The target was a bacterial YhcH/YjgK/YiaL family protein, with this sequence: MILDSLENGSRYFPARSAMRAGLDFINKARAENPPDGRYDLDGENLYAIIQSYATAPVAEKLPESHRKYADIQSLLSGEEAIGWHPVEKLEVDTPYSEEKDIMFYRNAHGETLLLLVPGLFAVFYPHDAHKPGCSIDAPRDVRKIVVKVACP

The starting binder was a nanobody, numbered here sequentially along its chain: QVQLVESGGGSVQAGGSLRLSCAASGRTVSKLTMAWFRQAPGKERENVAVIRRKSDYAYYAESVKGRFTISRDNAKNTVYLQMNSLKPEDTAVYYCAALKHIVNDERDEYWYDYWGQGTQVTVSS

Computed backbone of the complex, before any changes:
């Protein structure tokens, strides 16, 4: 798991990597404010989703993980908390869906809350369980970019 | 297993009102995120409203905001869509849908596991 400023993004990934291309798209989107939807950056190997939603109470959400993709998450507007926990100690709530590339876990003690605001980015790998879209104090509207980077 | 049955569709003149009902069985509606979607002829299905599980928090499509209200009656295990100031553009088949979890994009039909058969709403000018 990574959480840092977008200004520090080049310190994590080589200039020609898929992760770097994803961060470049995030910075472009911050400047251009494109509409919600799917953006293919390199077919199924690299794509982004821009979505809008309201945050929900932490207690009402479950941690999730992906197997086919790593996530780069960044907000265009609003604020949210993202719960984080390593997957190996979590109990399964909803088995892996091949179609949706998602698995849900039961809530557990030892969750770390990450605060995400515009200008930051987070990276979640398949071994990172994450609970995105959590409210800090009350439901708030957010616009988020999720970049999906294919795992080998 | 959740089953959803819509009712209350029909024909009405522009400016009129209708109330759609979605009766659920197999799980209590308070433990489901419930949504209404609609599909007009020749158009893609679109979200109309969402009411979040365990909450009165609701979303509305911009085209219906201020005119439509989604609500929940836990005693009847039913979700309603009150549709006021109806326009010909509101003519569509309306679908009730349900989701067990809270996902980020609750307006995306992709996430909804359970669907009703749909009920026709026709608004004449």
């Amino acid at each position: 798991m990574i959480l840092d400023s977008l200004e520090n993004g080049s310190r994590y990934f080589p200039a020609r990597s898929a992760m770097r291309a994803g961060l470049d798209f995030i910075n472009k989107a911050r400047a251009e404010n494109p509409p919600d939807g799917r953006y293919d950056l390199d077919g199924e190997n690299l794509y982004a989703i821009i979505q809008s939603y309201a945050t929900a109470p932490v207690a009402e959400k479950l941690p999730e993980s992906h197997r086919k993709y790593a996530d780069i998450q960044s907000l265009l507007s609003g604020e949210e908390a993202i719960g984080w926990h390593p997957v190996e100690k979590l109990e399964v709530d909803t088995p892996y869906s091949e179609e949706k590339d998602i698995m849900f876990y039961r809530n557990a003690h030892g969750e770390t809350l990450l605060l995400l605001v515009p200008g930051l980015f987070a990276v979640f790998y398949p071994h990172d369980a994450h609970k995105p879209g959590c409210s800090i104090d009350a439901p708030r509207d957010v616009r988020k970019i999720v970049v999906k980077v294919a795992c080998p | 297993q959740v089953q959803l049955v819509e009712s209350g569709g029909g024909s009405v003149q522009a400016g009129g009102s209708l109330r759609l009902s979605c009766a659920a069985s197999g799980r209590t509606v308070s433990k489901l995120t419930m949504a209404w979607f609609r599909q007009a002829p020749g158009k893609e299905r679109e979200n109309v409203a969402v009411i979040r599980r365990k909450s009165d928090y609701a979303y509305y499509a911009e085209s219906v905001k201020g005119r439509f209200t989604i609500s929940r009656d836990n005693a009847k295990n039913t979700v309603y869509l009150q549709m006021n100031s109806l326009k010909p553009e509101d003519t569509a088949v309306y679908y009730c849908a349900a989701l067990k979890h809270i996902v980020n994009d609750e307006r995306d039909e992709y996430w909804y596991d359970y669907w009703g058969q749909g009920t026709q709403v026709t608004v004449s000018s």

All structures and binding effects described here were computed, not measured.

## Tyrosine 57 to aspartate

Mutating Y to D at position 57, in the binder's CDR2, was predicted to impair binding. The tyrosine had rested against target A54 and P139, whereas the variant could not be placed reliably on the target. A short, charged side chain was probably a poor substitute for a broad ring against these nonpolar residues. The starting design remained the reference.

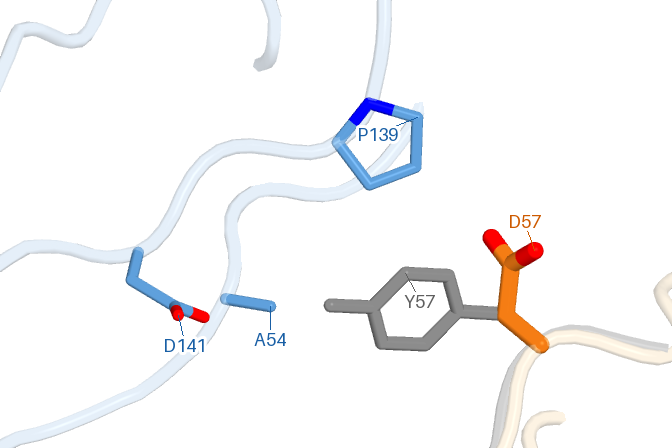
Y to D at position 57, overlaid on the earlier design's pose near target A54, P139 and D141, with the old side chain gray, the new one orange and target residues blue. Here and below, any dashes link polar atoms that lie close in one sampled model; the description keeps to bonds found in a majority of the models.

## Arginine 52 to tyrosine

With R to Y at position 52, also in CDR2, computed binding went down sharply. The arginine had hydrogen-bonded to the backbone of target A54 and T55 and lain against A56. No dependable pose emerged for the variant. Arginine offers backbone carbonyls several hydrogen-bond donors on a flexible arm, an arrangement that a rigid ring with one hydroxyl presumably could not reproduce. The mutation was dropped.

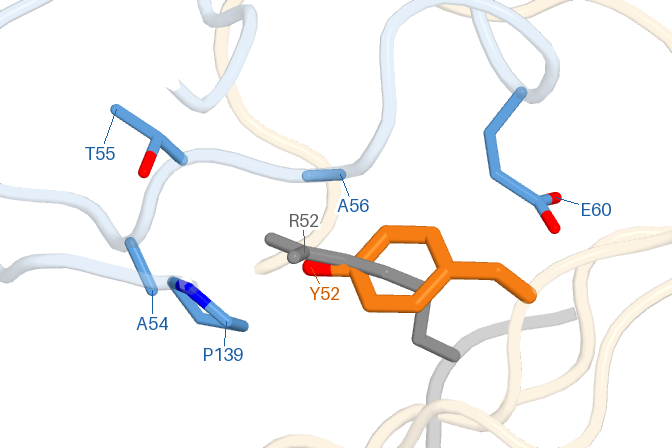
R to Y at position 52, with target A54, T55, A56, E60 and P139.

## Asparagine 104 to tyrosine

The variant carrying N to Y at position 104, in CDR3, ranked far worse than the reference. The asparagine had fitted against target Y53 and P132 while hydrogen-bonding to K61. With tyrosine, the binding geometry became uncertain, so its contacts could not be read. The large ring may have been too bulky for a site that had held a compact polar group, and asparagine was retained.

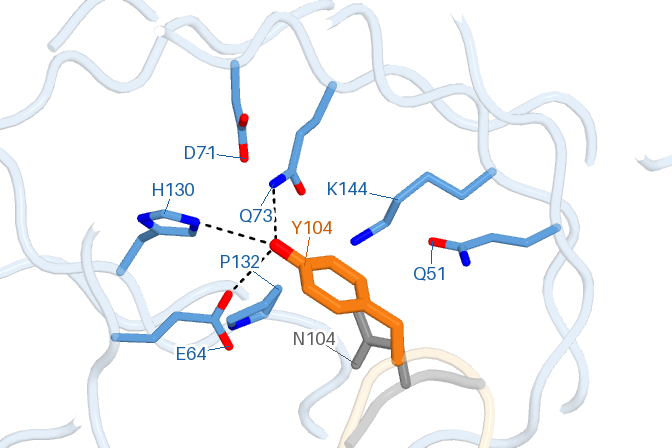
N to Y at position 104, with target Q51, E64, D71, Q73, H130, P132 and K144.

## Tyrosine 110 to phenylalanine

Changing Y to F at position 110, in CDR3, was predicted to improve binding. The tyrosine had lain against target K100 and formed hydrogen bonds with that residue and the backbone of target E99. Phenylalanine kept only the packing, while neighboring binder W111 gained a hydrogen bond from its backbone to target K100. The ring's contact with the lysine's hydrocarbon stem thus seemed to matter more than the hydroxyl. This variant became the reference.

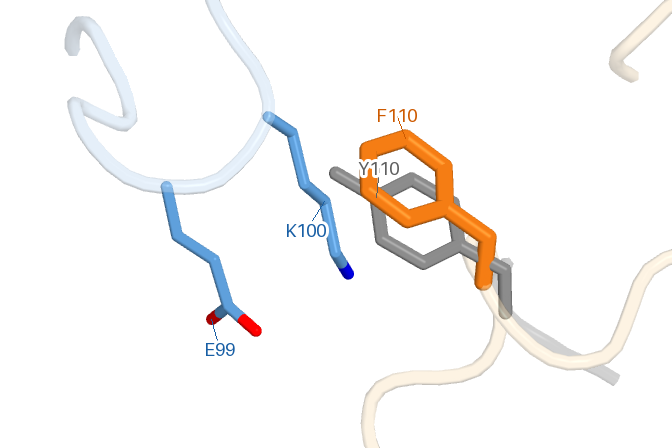
Y to F at position 110, beside target E99 and K100.

## Arginine 52 to phenylalanine

Predicted binding was greatly reduced by R to F at position 52, and the model could not settle on a pose. A phenylalanine side chain has no donors to replace the arginine's hydrogen bonds to the backbone of target A54 and T55. Together with the tyrosine result, this suggested that the site needed arginine's reach and polar tip rather than an aromatic surface. The reference was unchanged.

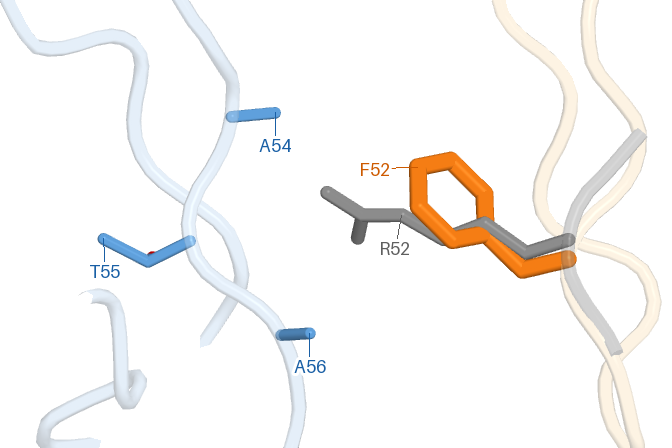
R to F at position 52, with target A54, T55 and A56.

## Phenylalanine 110 to glutamate

The mutation F to E at position 110 was predicted to destabilize the complex. The glutamate's backbone hydrogen-bonded to target K100, but the ring's packing was gone and a negative charge now sat near target E99. Nearby contacts also shifted: binder W111 lost its backbone hydrogen bond, for example, but reached target F104. Charge repulsion and lost packing probably outweighed the gains, and F110 stayed.

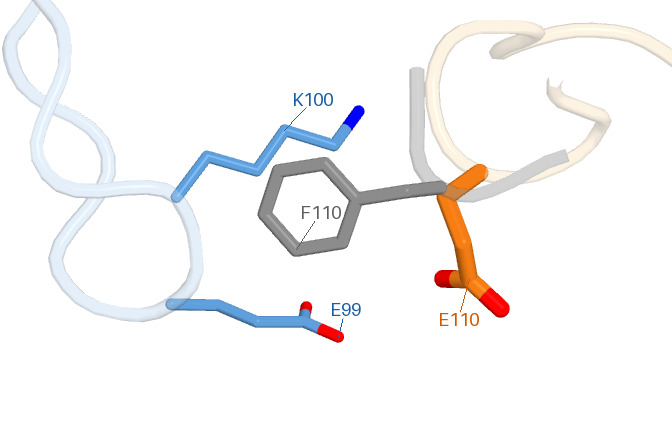
F to E at position 110, beside target E99 and K100.

## Isoleucine 102 to leucine

After I to L at position 102, in CDR3, predicted binding was essentially unchanged. Leucine preserved the isoleucine's packing against target E60 and K61, although it lost the contact with A56 and the backbone hydrogen bond to K61. Either branched hydrocarbon apparently served to cover the nonpolar parts of these charged residues. With no clear gain, the reference kept isoleucine.

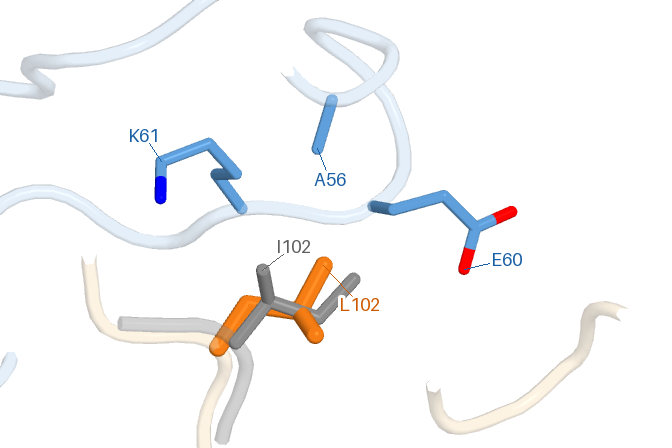
I to L at position 102, with target A56, E60 and K61.

## Asparagine 104 to aspartate

A variant with N to D at position 104 ranked about level with the reference. Aspartate still lay against target Y53 and P132, but exchanged the asparagine's hydrogen bonds to Y53 and K61 for salt bridges with target K61 and K144. Elsewhere, binder R53 gained a hydrogen bond to the backbone of target E60, and binder W111 lost its bond to target K100.

The cost of removing water from a charged group may have offset the new salt bridges. Unlike tyrosine, aspartate matched asparagine in size, which probably explained why it was tolerated. The mutation was not carried forward.

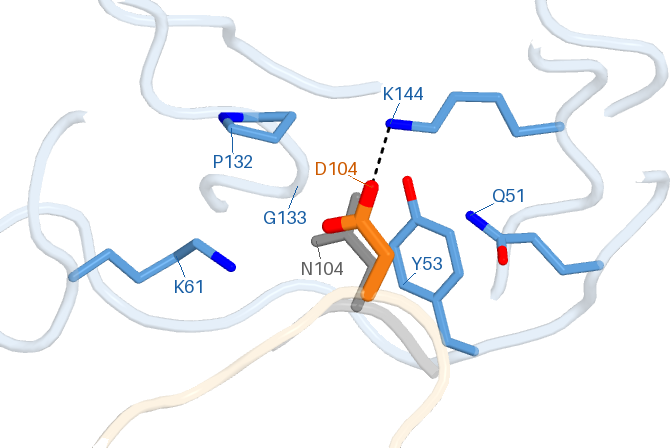
N to D at position 104, with target Q51, Y53, K61, P132, G133 and K144.

## Tryptophan 111 to glutamine

Computed binding went down with W to Q at position 111, in CDR3. The tryptophan had covered target K100 and I102, with its backbone hydrogen-bonded to the lysine. Glutamine only grazed that lysine, and contacts were also lost between binder F110 and target K100 and between binder K54 and target E60. The large indole seemed to supply nonpolar surface and to help seat its neighbor, so the reference stood.

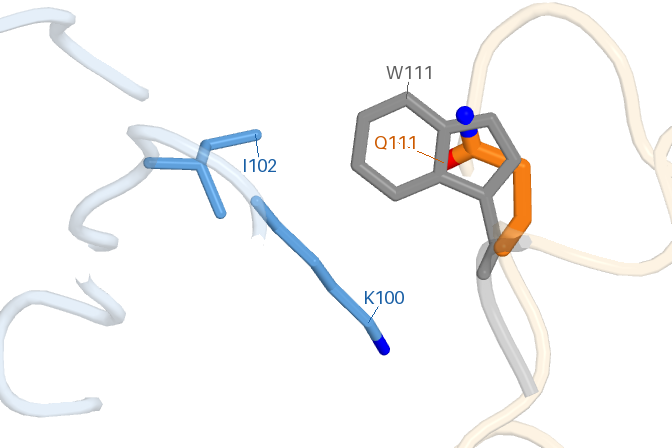
W to Q at position 111, with target K100 and I102.

## Tyrosine 112 to glutamine

Substituting Y to Q at position 112, in CDR3, was predicted to impair binding severely, and the variant had no trustworthy pose. The tyrosine had made only marginal contact with target K100, so direct contacts did not explain the result. Its ring may have supported the conformation of CDR3 from within the nanobody. Tyrosine was kept.

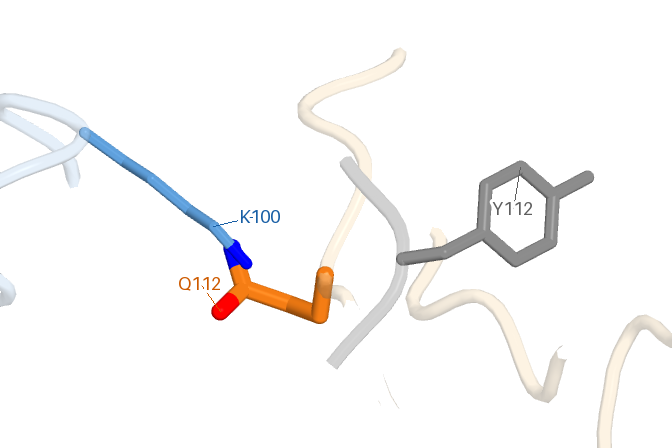
Y to Q at position 112, overlaid on the earlier design's pose near target K100.

## Tryptophan 111 to aspartate

With W to D at position 111, the design ranked worse. Aspartate hardly reached target K100, despite their opposite charges, and the binder shifted on the target. Binder Y57 gained hydrogen bonds to target D141, but binder H101 lost its hold on target T94 and F104, among other changes. As with glutamine, a smaller polar residue appeared unable to replace the indole's packing, and W111 remained.

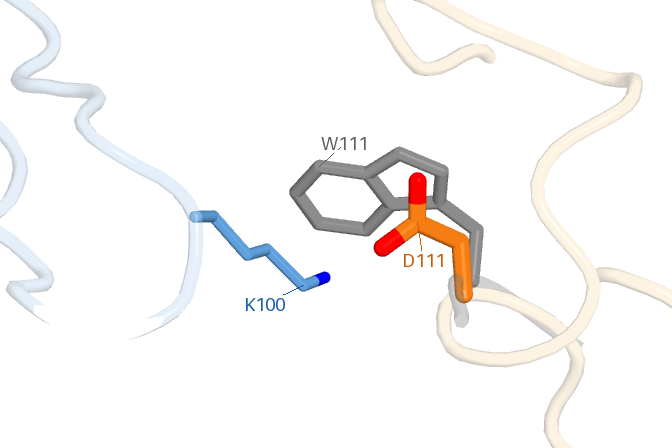
W to D at position 111 near target K100, with the old binder overlaid on the new pose.

## Lysine 54 to glycine

Predicted binding was improved by K to G at position 54, in CDR2. The lysine had leaned against target E60 without forming a salt bridge, and glycine left almost no contact there. Binder F110 gained packing against target E99, while binder N104 lost it with target P132. These changes did not clearly explain the result, although glycine may have let CDR2 adopt a more comfortable backbone shape. The variant became the new reference.

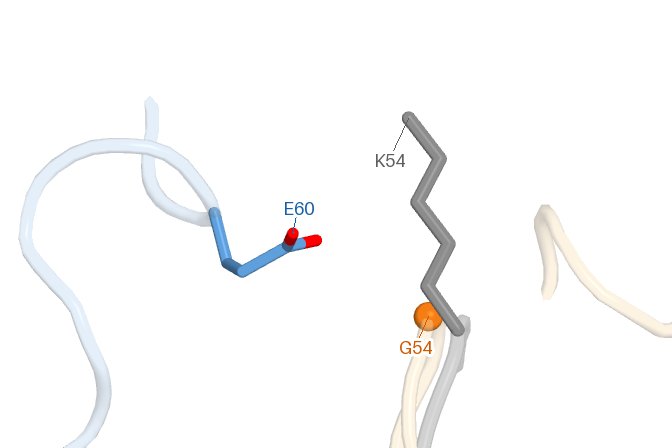
K to G at position 54, near target E60.

## Aspartate 105 to glycine

Introducing D to G at position 105, in CDR3, was predicted to stabilize the complex. Both residues merely brushed target Q51, and the contact changes lay elsewhere. Binder K100 formed a salt bridge with target D93, and binder V103 settled against target F104. Meanwhile, binder I102 lost its contact with target A56 and its backbone bond to target K61, and binder F110 withdrew from target E99.

Glycine may have allowed the loop to reseat, or removed a charge that had no partner on the target. This variant took over as the reference.

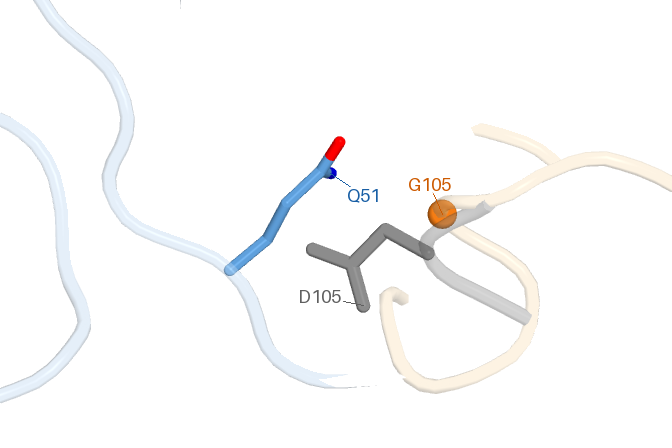
D to G at position 105, near target Q51.

## Tyrosine 57 to isoleucine

The mutation Y to I at position 57 reduced predicted binding. Isoleucine gave up the ring's contact with target A54 and only skimmed P139. Binder Y59 gained a hydrogen bond to the backbone of target A54, and binder I102 regained target A56. However, binder R107 lost its bond to the backbone of target S52, and binder V103 left target F104. Since aspartate had also ranked worse, the ring's size and shape probably mattered beyond its hydrophobicity. Y57 was retained.

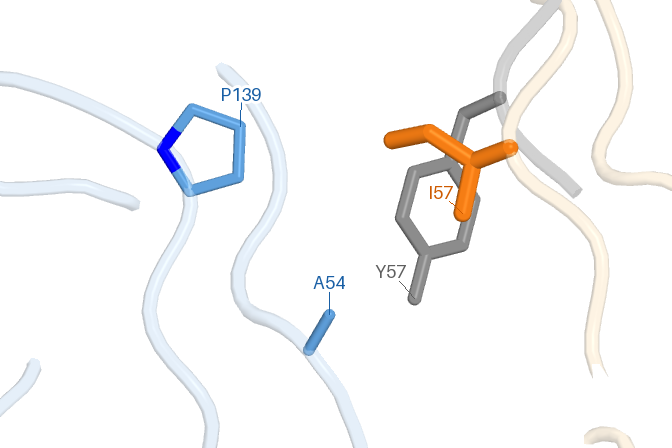
Y to I at position 57, with target A54 and P139.

## Lysine 100 to arginine

Computed binding hardly moved with K to R at position 100 of the binder, in CDR3. The lysine's salt bridge with target D93 disappeared, and arginine made only a glancing contact with target T94. That bridge therefore seemed to contribute little, as is common for ion pairs exposed to water, and was unlikely to be the whole reason that G105 had helped. The reference kept lysine.

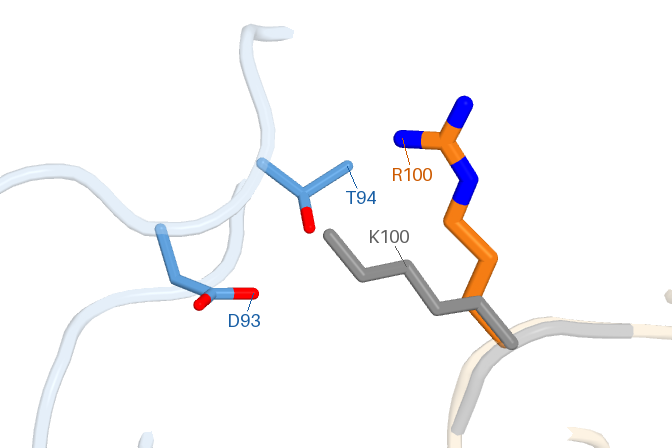
K to R at binder position 100, with target D93 and T94.

## The final design and the target's preferences

The best design combined Y to F at position 110, K to G at position 54 and D to G at position 105. It ranked far better than the starting nanobody, and its interface was predicted with confidence.

Its sequence was: QVQLVESGGGSVQAGGSLRLSCAASGRTVSKLTMAWFRQAPGKERENVAVIRRGSDYAYYAESVKGRFTISRDNAKNTVYLQMNSLKPEDTAVYYCAALKHIVNGERDEFWYDYWGQGTQVTVSS

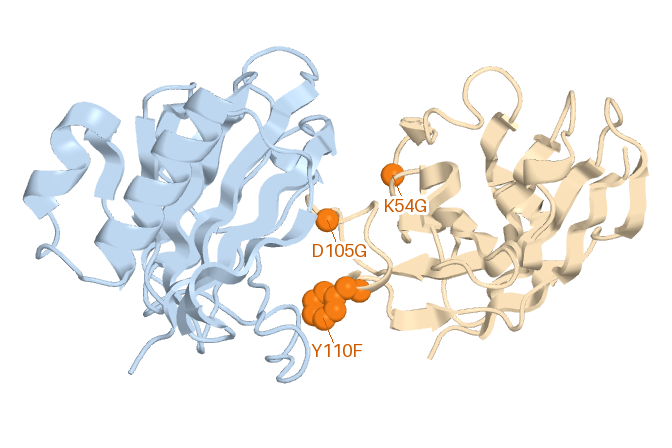
The whole final complex, with the target pale blue, the binder pale orange and the side chains that differ from the start as orange spheres.

The predictions favored a binder that gripped the backbone of target residues 52 to 55 with arginines, R52 at A54 and T55 and R107 at S52, and laid the ring of Y57 against target A54. In CDR3, they favored a branched hydrocarbon at position 102 against target E60 and K61, and a compact asparagine or aspartate at position 104 near target Y53 and K61.

Around target K100 and I102, large aromatic side chains were preferred, with F110 and W111 making the contacts and Y112 possibly supporting the loop. Binder H101 and V103 covered target F104, H101 hydrogen-bonded to target T94, and binder D113 paired with target K100, although these binder residues, like R107, were never varied. Glycine was favored over the original charged residues at binder positions 54 and 105, while lysine and arginine served about equally at position 100.

The predictions argued against aromatic replacements for R52, a bulky ring at position 104, a negative charge at position 110 beside target E99, and smaller substitutes for the rings at positions 57, 111 and 112.